# Mutating a minibinder against a Streptomyces HNH nuclease domain-containing protein

A histidine flanked by lysines on one helical face marks the binding site on this target, an HNH nuclease domain-containing protein from Streptomyces.

Target sequence: MAEKALLHAIAKIRTHTGSGGPSPHKPLALLWSIGRVAAKEKRLAPWSVFEREVGKLLADFGGTSHVTPHYPFTRLRGSGVWEVQGIHADAQDPSPAALLEADAKAGFTDDADQLLRTSRRARAKAVGLLRAKYFADGDQRLLFERVGLDGYLTASGRTEDNADARATKVIGAAGPVPRQATSGTRPVRDPGNVRDVKRWHGDLCQVCGEPLEVLLGRYSEAAHIQGIGSPHDGPDTTANMLCLCPNHHRQFDGLGIYVDAQWEVRRTKDDSSVSQLRRDHRHRIDAGYVEYHRMLCGKNG

Starting 80-residue minibinder: MYDFFAFRGTSAQALLREAERQLAEADARGEGSEDEFDFFIMAVLEYNDDDEDNEGISPEERATRREIRDLAERMFDRYA

A model of the two together, with the target as the first chain:
């Protein structure tokens, strides 16, 4: 299945629109199902599991006490990326009791499931689109933690996989930071890459151009565009880095700003322009990583 | 190659005219481009038609959104 076909199917799902906006039932079921993919769970979930888990999500995040998880369970077949087994193809809105009696199962089609399991890009785009369209006004952190997708709320990914965040947390919590080297396979940072990126830009922020003067000169931070930690697993290369001040580094990591296809820096909230990204001919940035970050922000152009 | 952001926040009718132009260009080439697929994804995301019970959309607006969706379906059916 082509990535564009998957994203188109997700973008076109039909929802009821009332006074409170589009119904969250189908979007919540899809988000939950991507969470299962990320957790490497089976493609199809039994109705009993779906009813319990999606029913709880609908109760907690759906804006109503009357939850109807059986509707998205079968109605998502109209998306072209969802399959239901154990019921007749023409069955219309089977009751919860009928679904249980049939031992019905549902989830992504084989093609959509395989794409979402094997493509970080497709998964990031799908999560970013759902978040931006249906979940922008709610408690996104709590919802995404509940479905195991909280790593998609930052460019760097999950905090425990970020060495700088891990070190900062330990220092702030209790005594000295342990500095023991690990013997396992972990991402290796090349300090030469950090040095080169910062030197090419003269420690000036690529978003604002402002120096941050400290005793020994200018200060900047080298930020990975596609984070090197889980779930993003980006490469440690200068093509995957920006030189940023601490303020814009935080905004970029938190998906508050993004870089568009014309190298304009924009605010994620309203797409307003911040600046043209400052670039240097020695620093060849790969547009593919910039696009990945833009997908996390729910933008596609 | 169009920046979708130039059309965000405009009328659905303005977006429909651009969608028609992009599909016609894809038809003339006999293939779709990545930027055209991205445009149609964003157009459908922004202007997806709602249920018949949606009281916030005039009949004219609903018809325009349906046309955008129909153009997107044709784009993806032909070239994806």
């Amino acid at each position: 299945m082509a990535e564009k076909a998957l994203l188109h199917a997700i973008a076109k799902i039909r929802t009821h629109t009332g006074s409170g906006g589009p119904s969250p039932h189908k979007p919540l079921a899809l988000l939950w199902s991507i969470g299962r993919v990320a957790a490497k769970e089976k493609r199809l979930a039994p109705w009993s599991v779906f009813e319990r888990e999606v029913g709880k999500l609908l109760a907690d995040f759906g804006g109503t006490s009357h939850v109807t998880p059986h509707y998205p369970f079968t109605r998502l077949r109209g998306s072209g990326v969802w399959e239901v087994q154990g019921i007749h193809a023409d069955a219309q809105d089977p009751s919860p009791a009928a679904l249980l009696e049939a031992d019905a199962k549902a989830g992504f089609t084989d093609d959509a499931d395989q794409l979402l399991r094997t493509s970080r890009r497709a998964r990031a785009k799908a999560v970013g689109l759902l978040r931006a369209k249906y979940f922008a006004d709610g408690d996104q952190r709590l919802l995404f933690e509940r479905v195991g997708l909280d790593g998609y709320l930052t460019a760097s990914g999950r905090t425990e996989d970020n060495a700088d965040a891990r070190a900062t947390k330990v220092i702030g919590a209790a005594g000295p930071v342990p500095r023991q080297a690990t013997s396992g396979t972990r991402p290796v940072r090349d300090p030469g890459n950090v040095r080169d990126v910062k030197r090419w830009h003269g420690d000036l922020c690529q978003v604002c151009g402002e120096p941050l003067e400290v005793l020994l000169g200018r200060y900047s931070e080298a930020a990975h565009i596609q984070g090197i930690g889980s779930p993003h697993d980006g490469p440690d290369t200068t093509a995957n880095m920006l030189c940023l001040c601490p303020n814009h580094h935080r905004q970029f990591d938190g998906l508050g700003i993004y870089v568009d296809a014309q190298w304009e820096v924009r605010r994620t909230k309203d797409d307003s322009s911040v600046s043209q990204l400052r670039r240097d001919h020695r620093h060849r940035i790969d547009a593919g990583y910039v696009e990945y970050h833009r997908m996390l922000c729910g933008k596609n152009g | 190659m169009y920046d979708f952001f130039a059309f965000r926040g405009t009328s659905a009718q303005a977006l429909l005219r651009e969608a028609e132009r992009q599909l016609a260009e894809a038809d003339a080439r006999g293939e779709g481009s990545e930027d055209e697929f991205d445009f149609f994804i964003m157009a459908v995301l922004e202007y997806n038609d709602d249920d018949e019970d949606n009281e916030g959309i005039s009949p004219e607006e609903r018809a325009t959104r349906r046309e955008i969706r129909d153009l997107a379906e044709r784009m993806f059916d032909r070239y994806a």

All structures and effects described here were computed, with each model judged at its interface, and none was measured. Each variant was built on the best design so far, called the current lead, and compared with it. Residues belong to the binder unless marked as the target's.

## R8→Y, E18→I, I41→L and N54→D

R8 formed a salt bridge with target D271, I41 rested on target L7, N54 touched target T17, and E18 had no stable partner. Together, the mutations were predicted to impair binding. No reliable binding pose emerged, and no single mutation could be blamed.

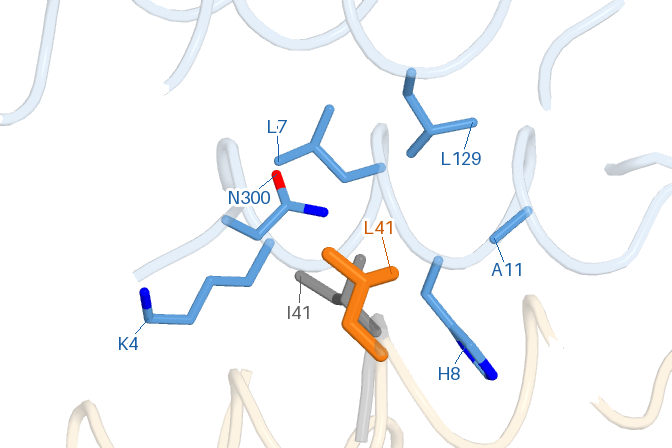
I41→L, with the old side chain gray, the new one orange, and target residues including L7 and L129 blue. Only one of the repeated predictions is pictured each time, with dashes for its possible hydrogen bonds; some don't hold up in repeat predictions, and the text doesn't count them.

## G9→R

G9, in the first helix, made no lasting target contact. Arginine was expected to reduce affinity sharply. The binder's placement became uncertain, for reasons the contacts did not reveal.

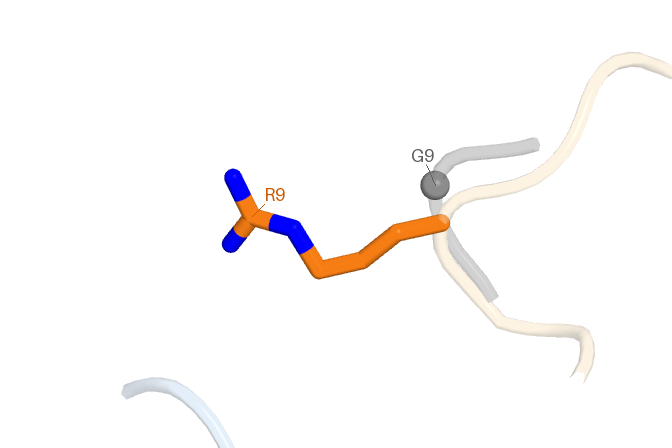
G9→R, with no target residue near enough to draw.

## V44→W

V44, in the third helix, nestled against target H8, A11 and K12. The tryptophan variant came out far behind in the prediction. It had no dependable pose, perhaps because the indole was too large to fit between the helices.

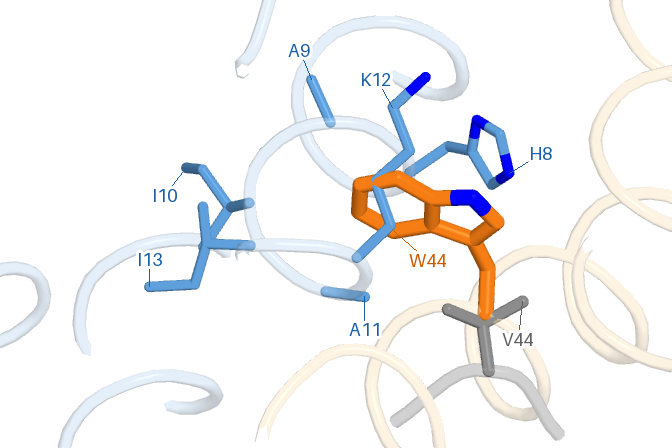
V44→W overlaid on the earlier pose, near target H8, A11 and K12.

## V44→Y

Tyrosine replaced the same valine facing target H8, A11 and K12. Predicted binding was greatly reduced. The complex was again poorly defined, suggesting little room for an aromatic ring.

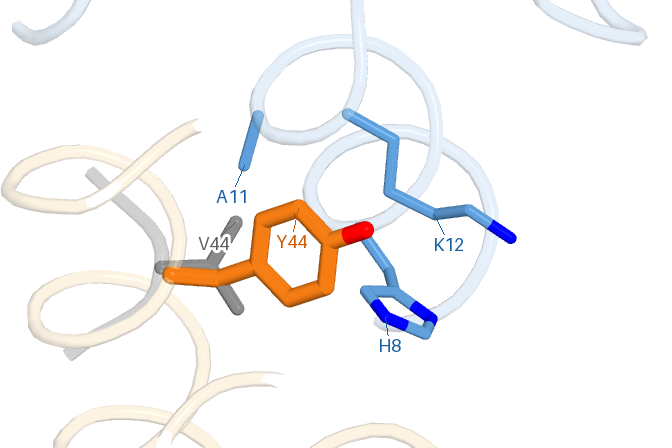
V44→Y beside target H8, A11 and K12.

## E73→D

E73, in the fourth helix, paired its charge with target K12. Aspartate was predicted to improve binding, and this variant became the current lead. The shorter acid kept the salt bridge, while N48 stopped packing against target K12. These contacts did not explain the gain.

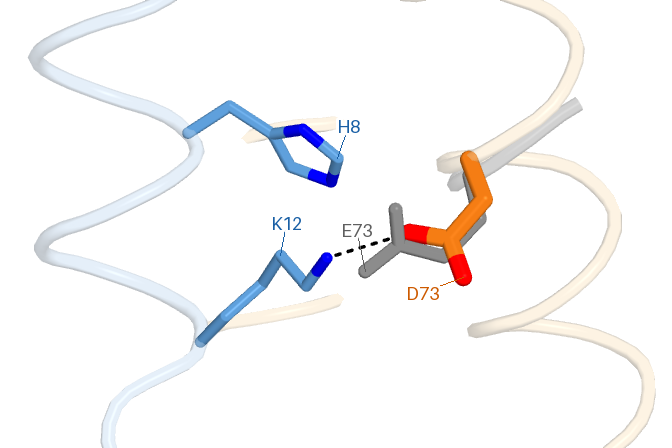
E73→D near target H8 and K12.

## N48→S

N48, in the loop after the third helix, hydrogen-bonded to target Y134 and the backbone of target A11. With serine, the design was expected to be a much weaker binder. S48 retained only the bond to target Y134, so in this setting the shorter side chain probably fell short of the backbone.

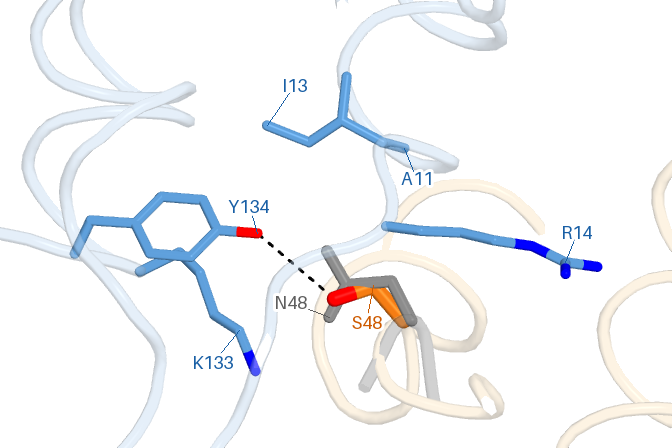
N48→S near target A11, I13 and Y134.

## M1→Y, R8→K, E34→W and F76→N

M1 touched target A261 and G301, and F76 lay against target K4 and H8. R8 and E34 formed salt bridges with target D271 and K4, respectively. The combination was predicted to impair binding severely. No trustworthy pose remained. Removing both an acid and a ring beside target K4 may have contributed, but the effects were not separated.

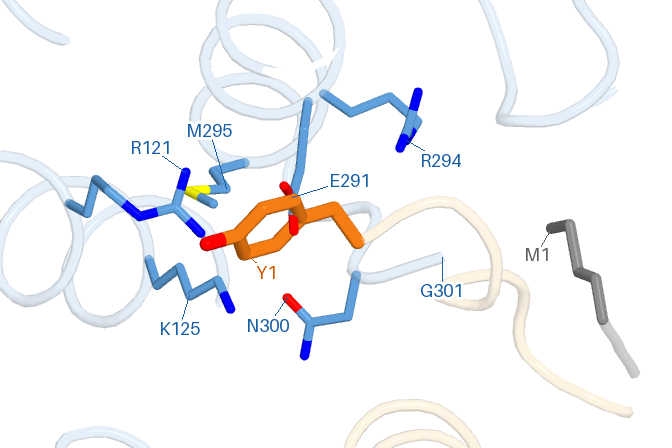
M1→Y from the combined variant, overlaid on the earlier pose near target K125, N300 and G301.

## M1→Y

The terminal methionine, which touched target A261 and G301, was next replaced alone. This variant also fell far behind in the prediction. Its pose was uncertain, possibly because a rigid ring fitted less readily than a flexible chain. That did not establish whether the preceding variant's other mutations were harmless.

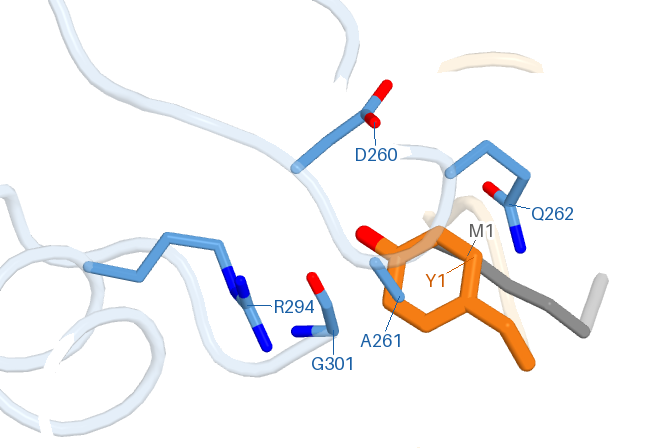
M1→Y overlaid on the earlier pose, near target A261 and G301.

## D49→S

Loop residue D49 made a backbone hydrogen bond with target R14. Serine was expected to reduce affinity greatly, and the binder could not be placed reliably. Since serine has the same backbone, the loss may reflect removal of a negative charge beside a basic surface.

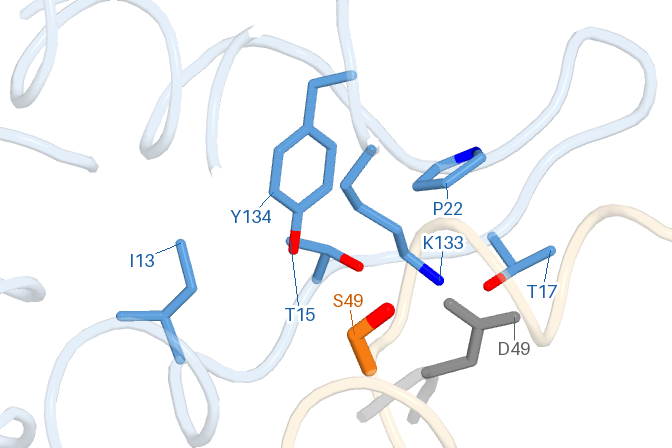
D49→S overlaid on the earlier pose, near target T15, T17 and K133.

## F76→Y

F76, in the fourth helix, covered target K4 and H8. Adding a hydroxyl left predicted binding much reduced. No clear pose formed, and the extra group may have been crowded or costly to bury.

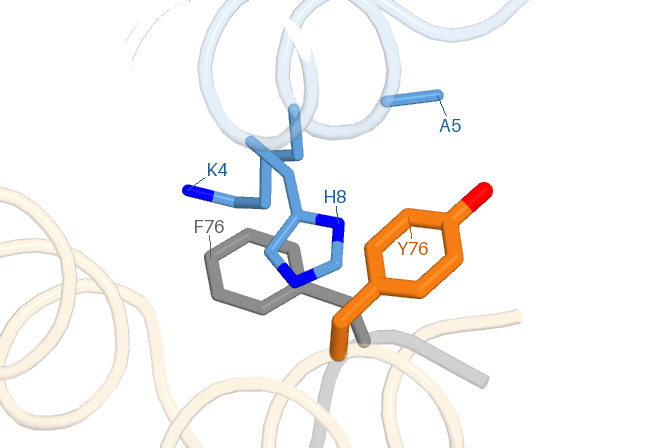
F76→Y beside target K4, A5 and H8.

## V44→T

In the current lead, V44 contacted target A11 and K12. Threonine was expected to enhance affinity and was carried forward with D73. T44 touched both residues and regained target H8. Its valine-like shape probably preserved the fit, while its hydroxyl may have suited the polar neighbors.

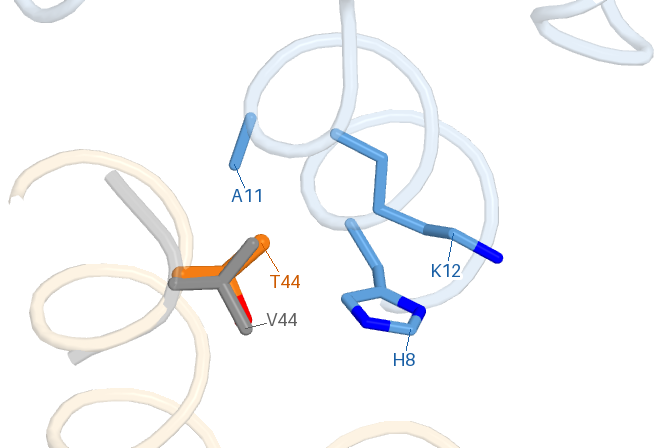
V44→T against target H8, A11 and K12.

## L45→A

L45, in the third helix, sat among target A11, L129 and K133, with a backbone hydrogen bond to that lysine. Alanine was predicted to impair binding heavily. The model gave no reliable arrangement, plausibly because a methyl group could not cover this nonpolar patch.

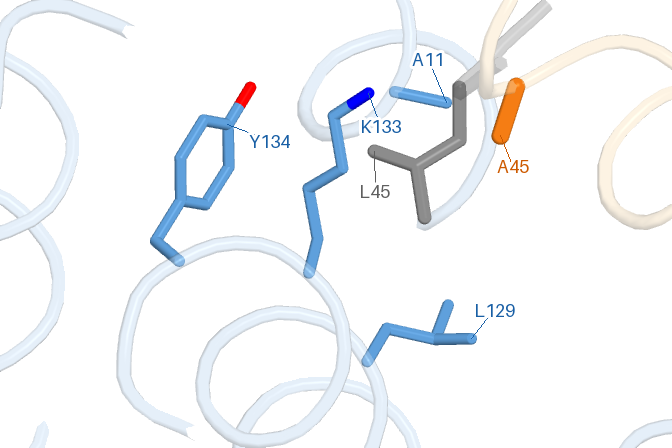
L45→A overlaid on the earlier pose, near target A11, L129 and K133.

## F37→E, D38→E, D49→T and D51→G

F37 leaned on target K4, while D38 formed a salt bridge with that lysine and touched target N300. D49 hydrogen-bonded to target R14 and T17, and D51 grazed target R14. The variant was expected to be a far weaker binder. With its pose unresolved, the loss could not be traced to any one mutation.

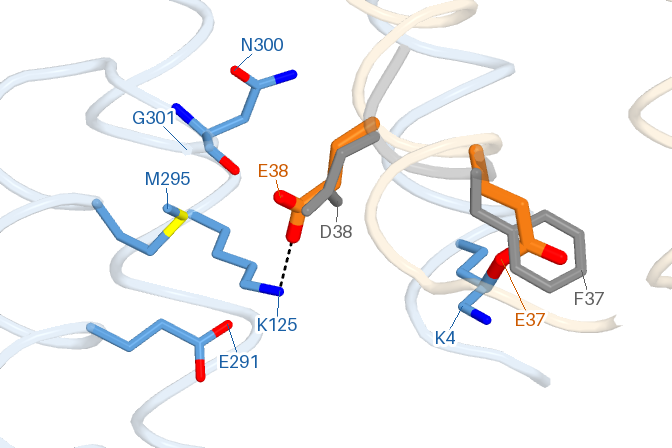
D38→E and F37→E near target K4, E291 and N300.

## F4→Y, E46→K, N48→S and D73→E

F4, in the first helix, had no stable partner, E46 brushed target K133, and D73 paired with target K12. N48 now hydrogen-bonded to target A11, I13, T15 and Y134. This variant came out ahead in the prediction and became the current lead.

Y4 settled against target A132 and K133, K46 stayed peripheral, and the restored E73 kept the salt bridge. S48 bonded to target K133 and the backbone of target A11 and I13, and touched target K12. Near target R14, D49 lost its backbone bond, but a potentially repulsive approach by R69 also disappeared. Serine thus reached the backbone it had missed before, suggesting that its effect depended on its surroundings, although no mutation could be credited alone.

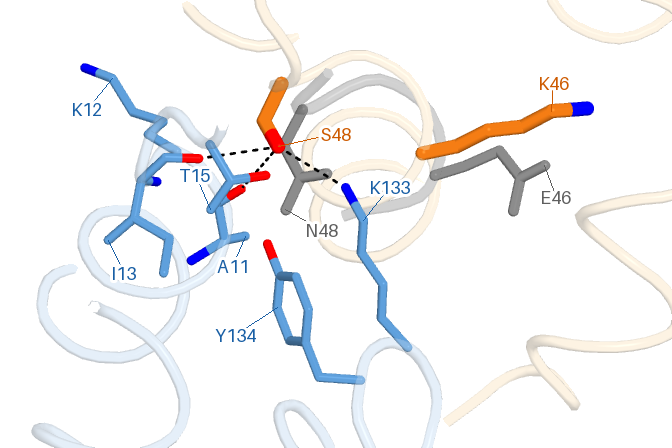
N48→S and E46→K near target A11, I13 and K133.

## Q13→P

Q13, in the second helix, had no consistent contact with the target. Predicted binding was reduced with proline. P13 made no steady contact either, but the binder shifted: F5 met target R266 and R8 met target D270 and D271, while M1 left target K125 and Y4 left target A132 and K133. Proline may have distorted its helix and displaced the preceding one.

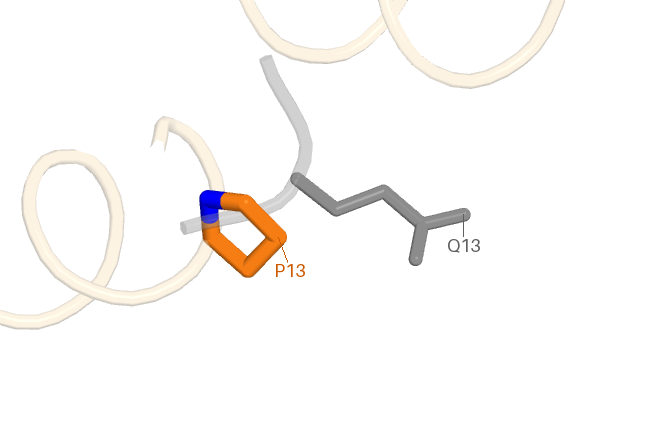
Q13→P, with no target residue close enough to show.

## F76→A

The ring of F76 still lay across target K4 and H8. Trimming it to alanine was expected to reduce affinity steeply. A76 reached only target H8, and the binder moved much as it had with Q13→P, losing the same M1 and Y4 contacts. The ring probably helped hold the binder's orientation.

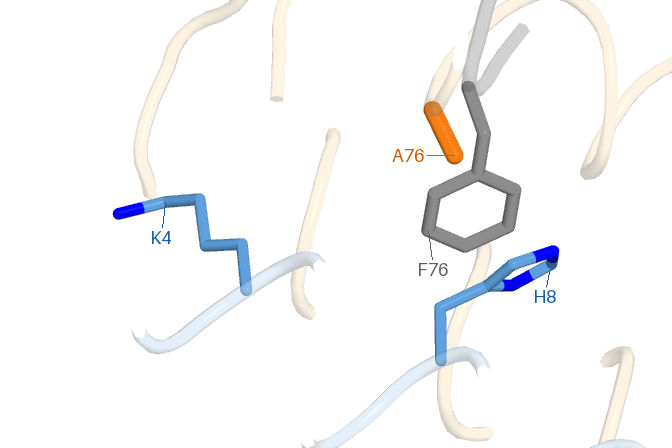
F76→A beside target K4 and H8.

## The design with F4→Y, V44→T, E46→K and N48→S

The best design overall carried these four mutations, with position 73 back at glutamate. It had a confidently modelled interface and was expected to be a much stronger binder than the starting design.

Final sequence: MYDYFAFRGTSAQALLREAERQLAEADARGEGSEDEFDFFIMATLKYSDDDEDNEGISPEERATRREIRDLAERMFDRYA

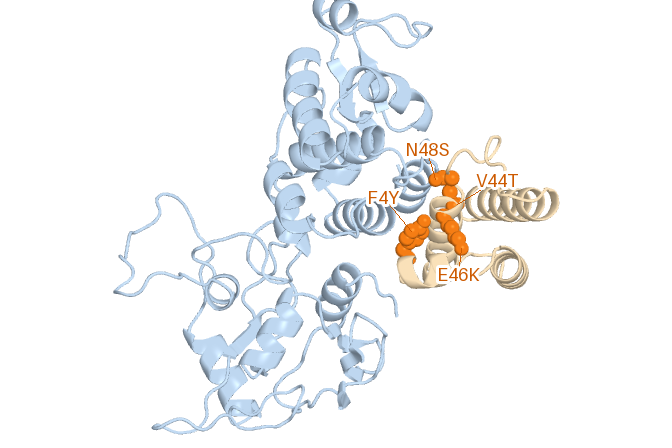
The final complex, with the target pale blue, the binder pale orange, and side chains that differ from the start as orange spheres.

## What this target wants from a binder

The predictions favored a close fit against the target's first helix and the neighboring patch at target L129 and K133. Single mutations supported a small branched residue at binder position 44, with threonine the best tried, leucine at 45, and phenylalanine at 76. F37 and I41 extended this packing but were never tested alone.

Around that core, the models favored acids facing the target's basic residues: aspartate at 49, and either aspartate or glutamate at 73. Position 48 appeared to need a polar side chain that reached the target backbone, which serine did only in combination with other mutations.

The predictions argued against aromatic bulk at 44, alanine at 45 or 76, tyrosine at 1 or 76, serine at 49, arginine at 9, and proline at 13.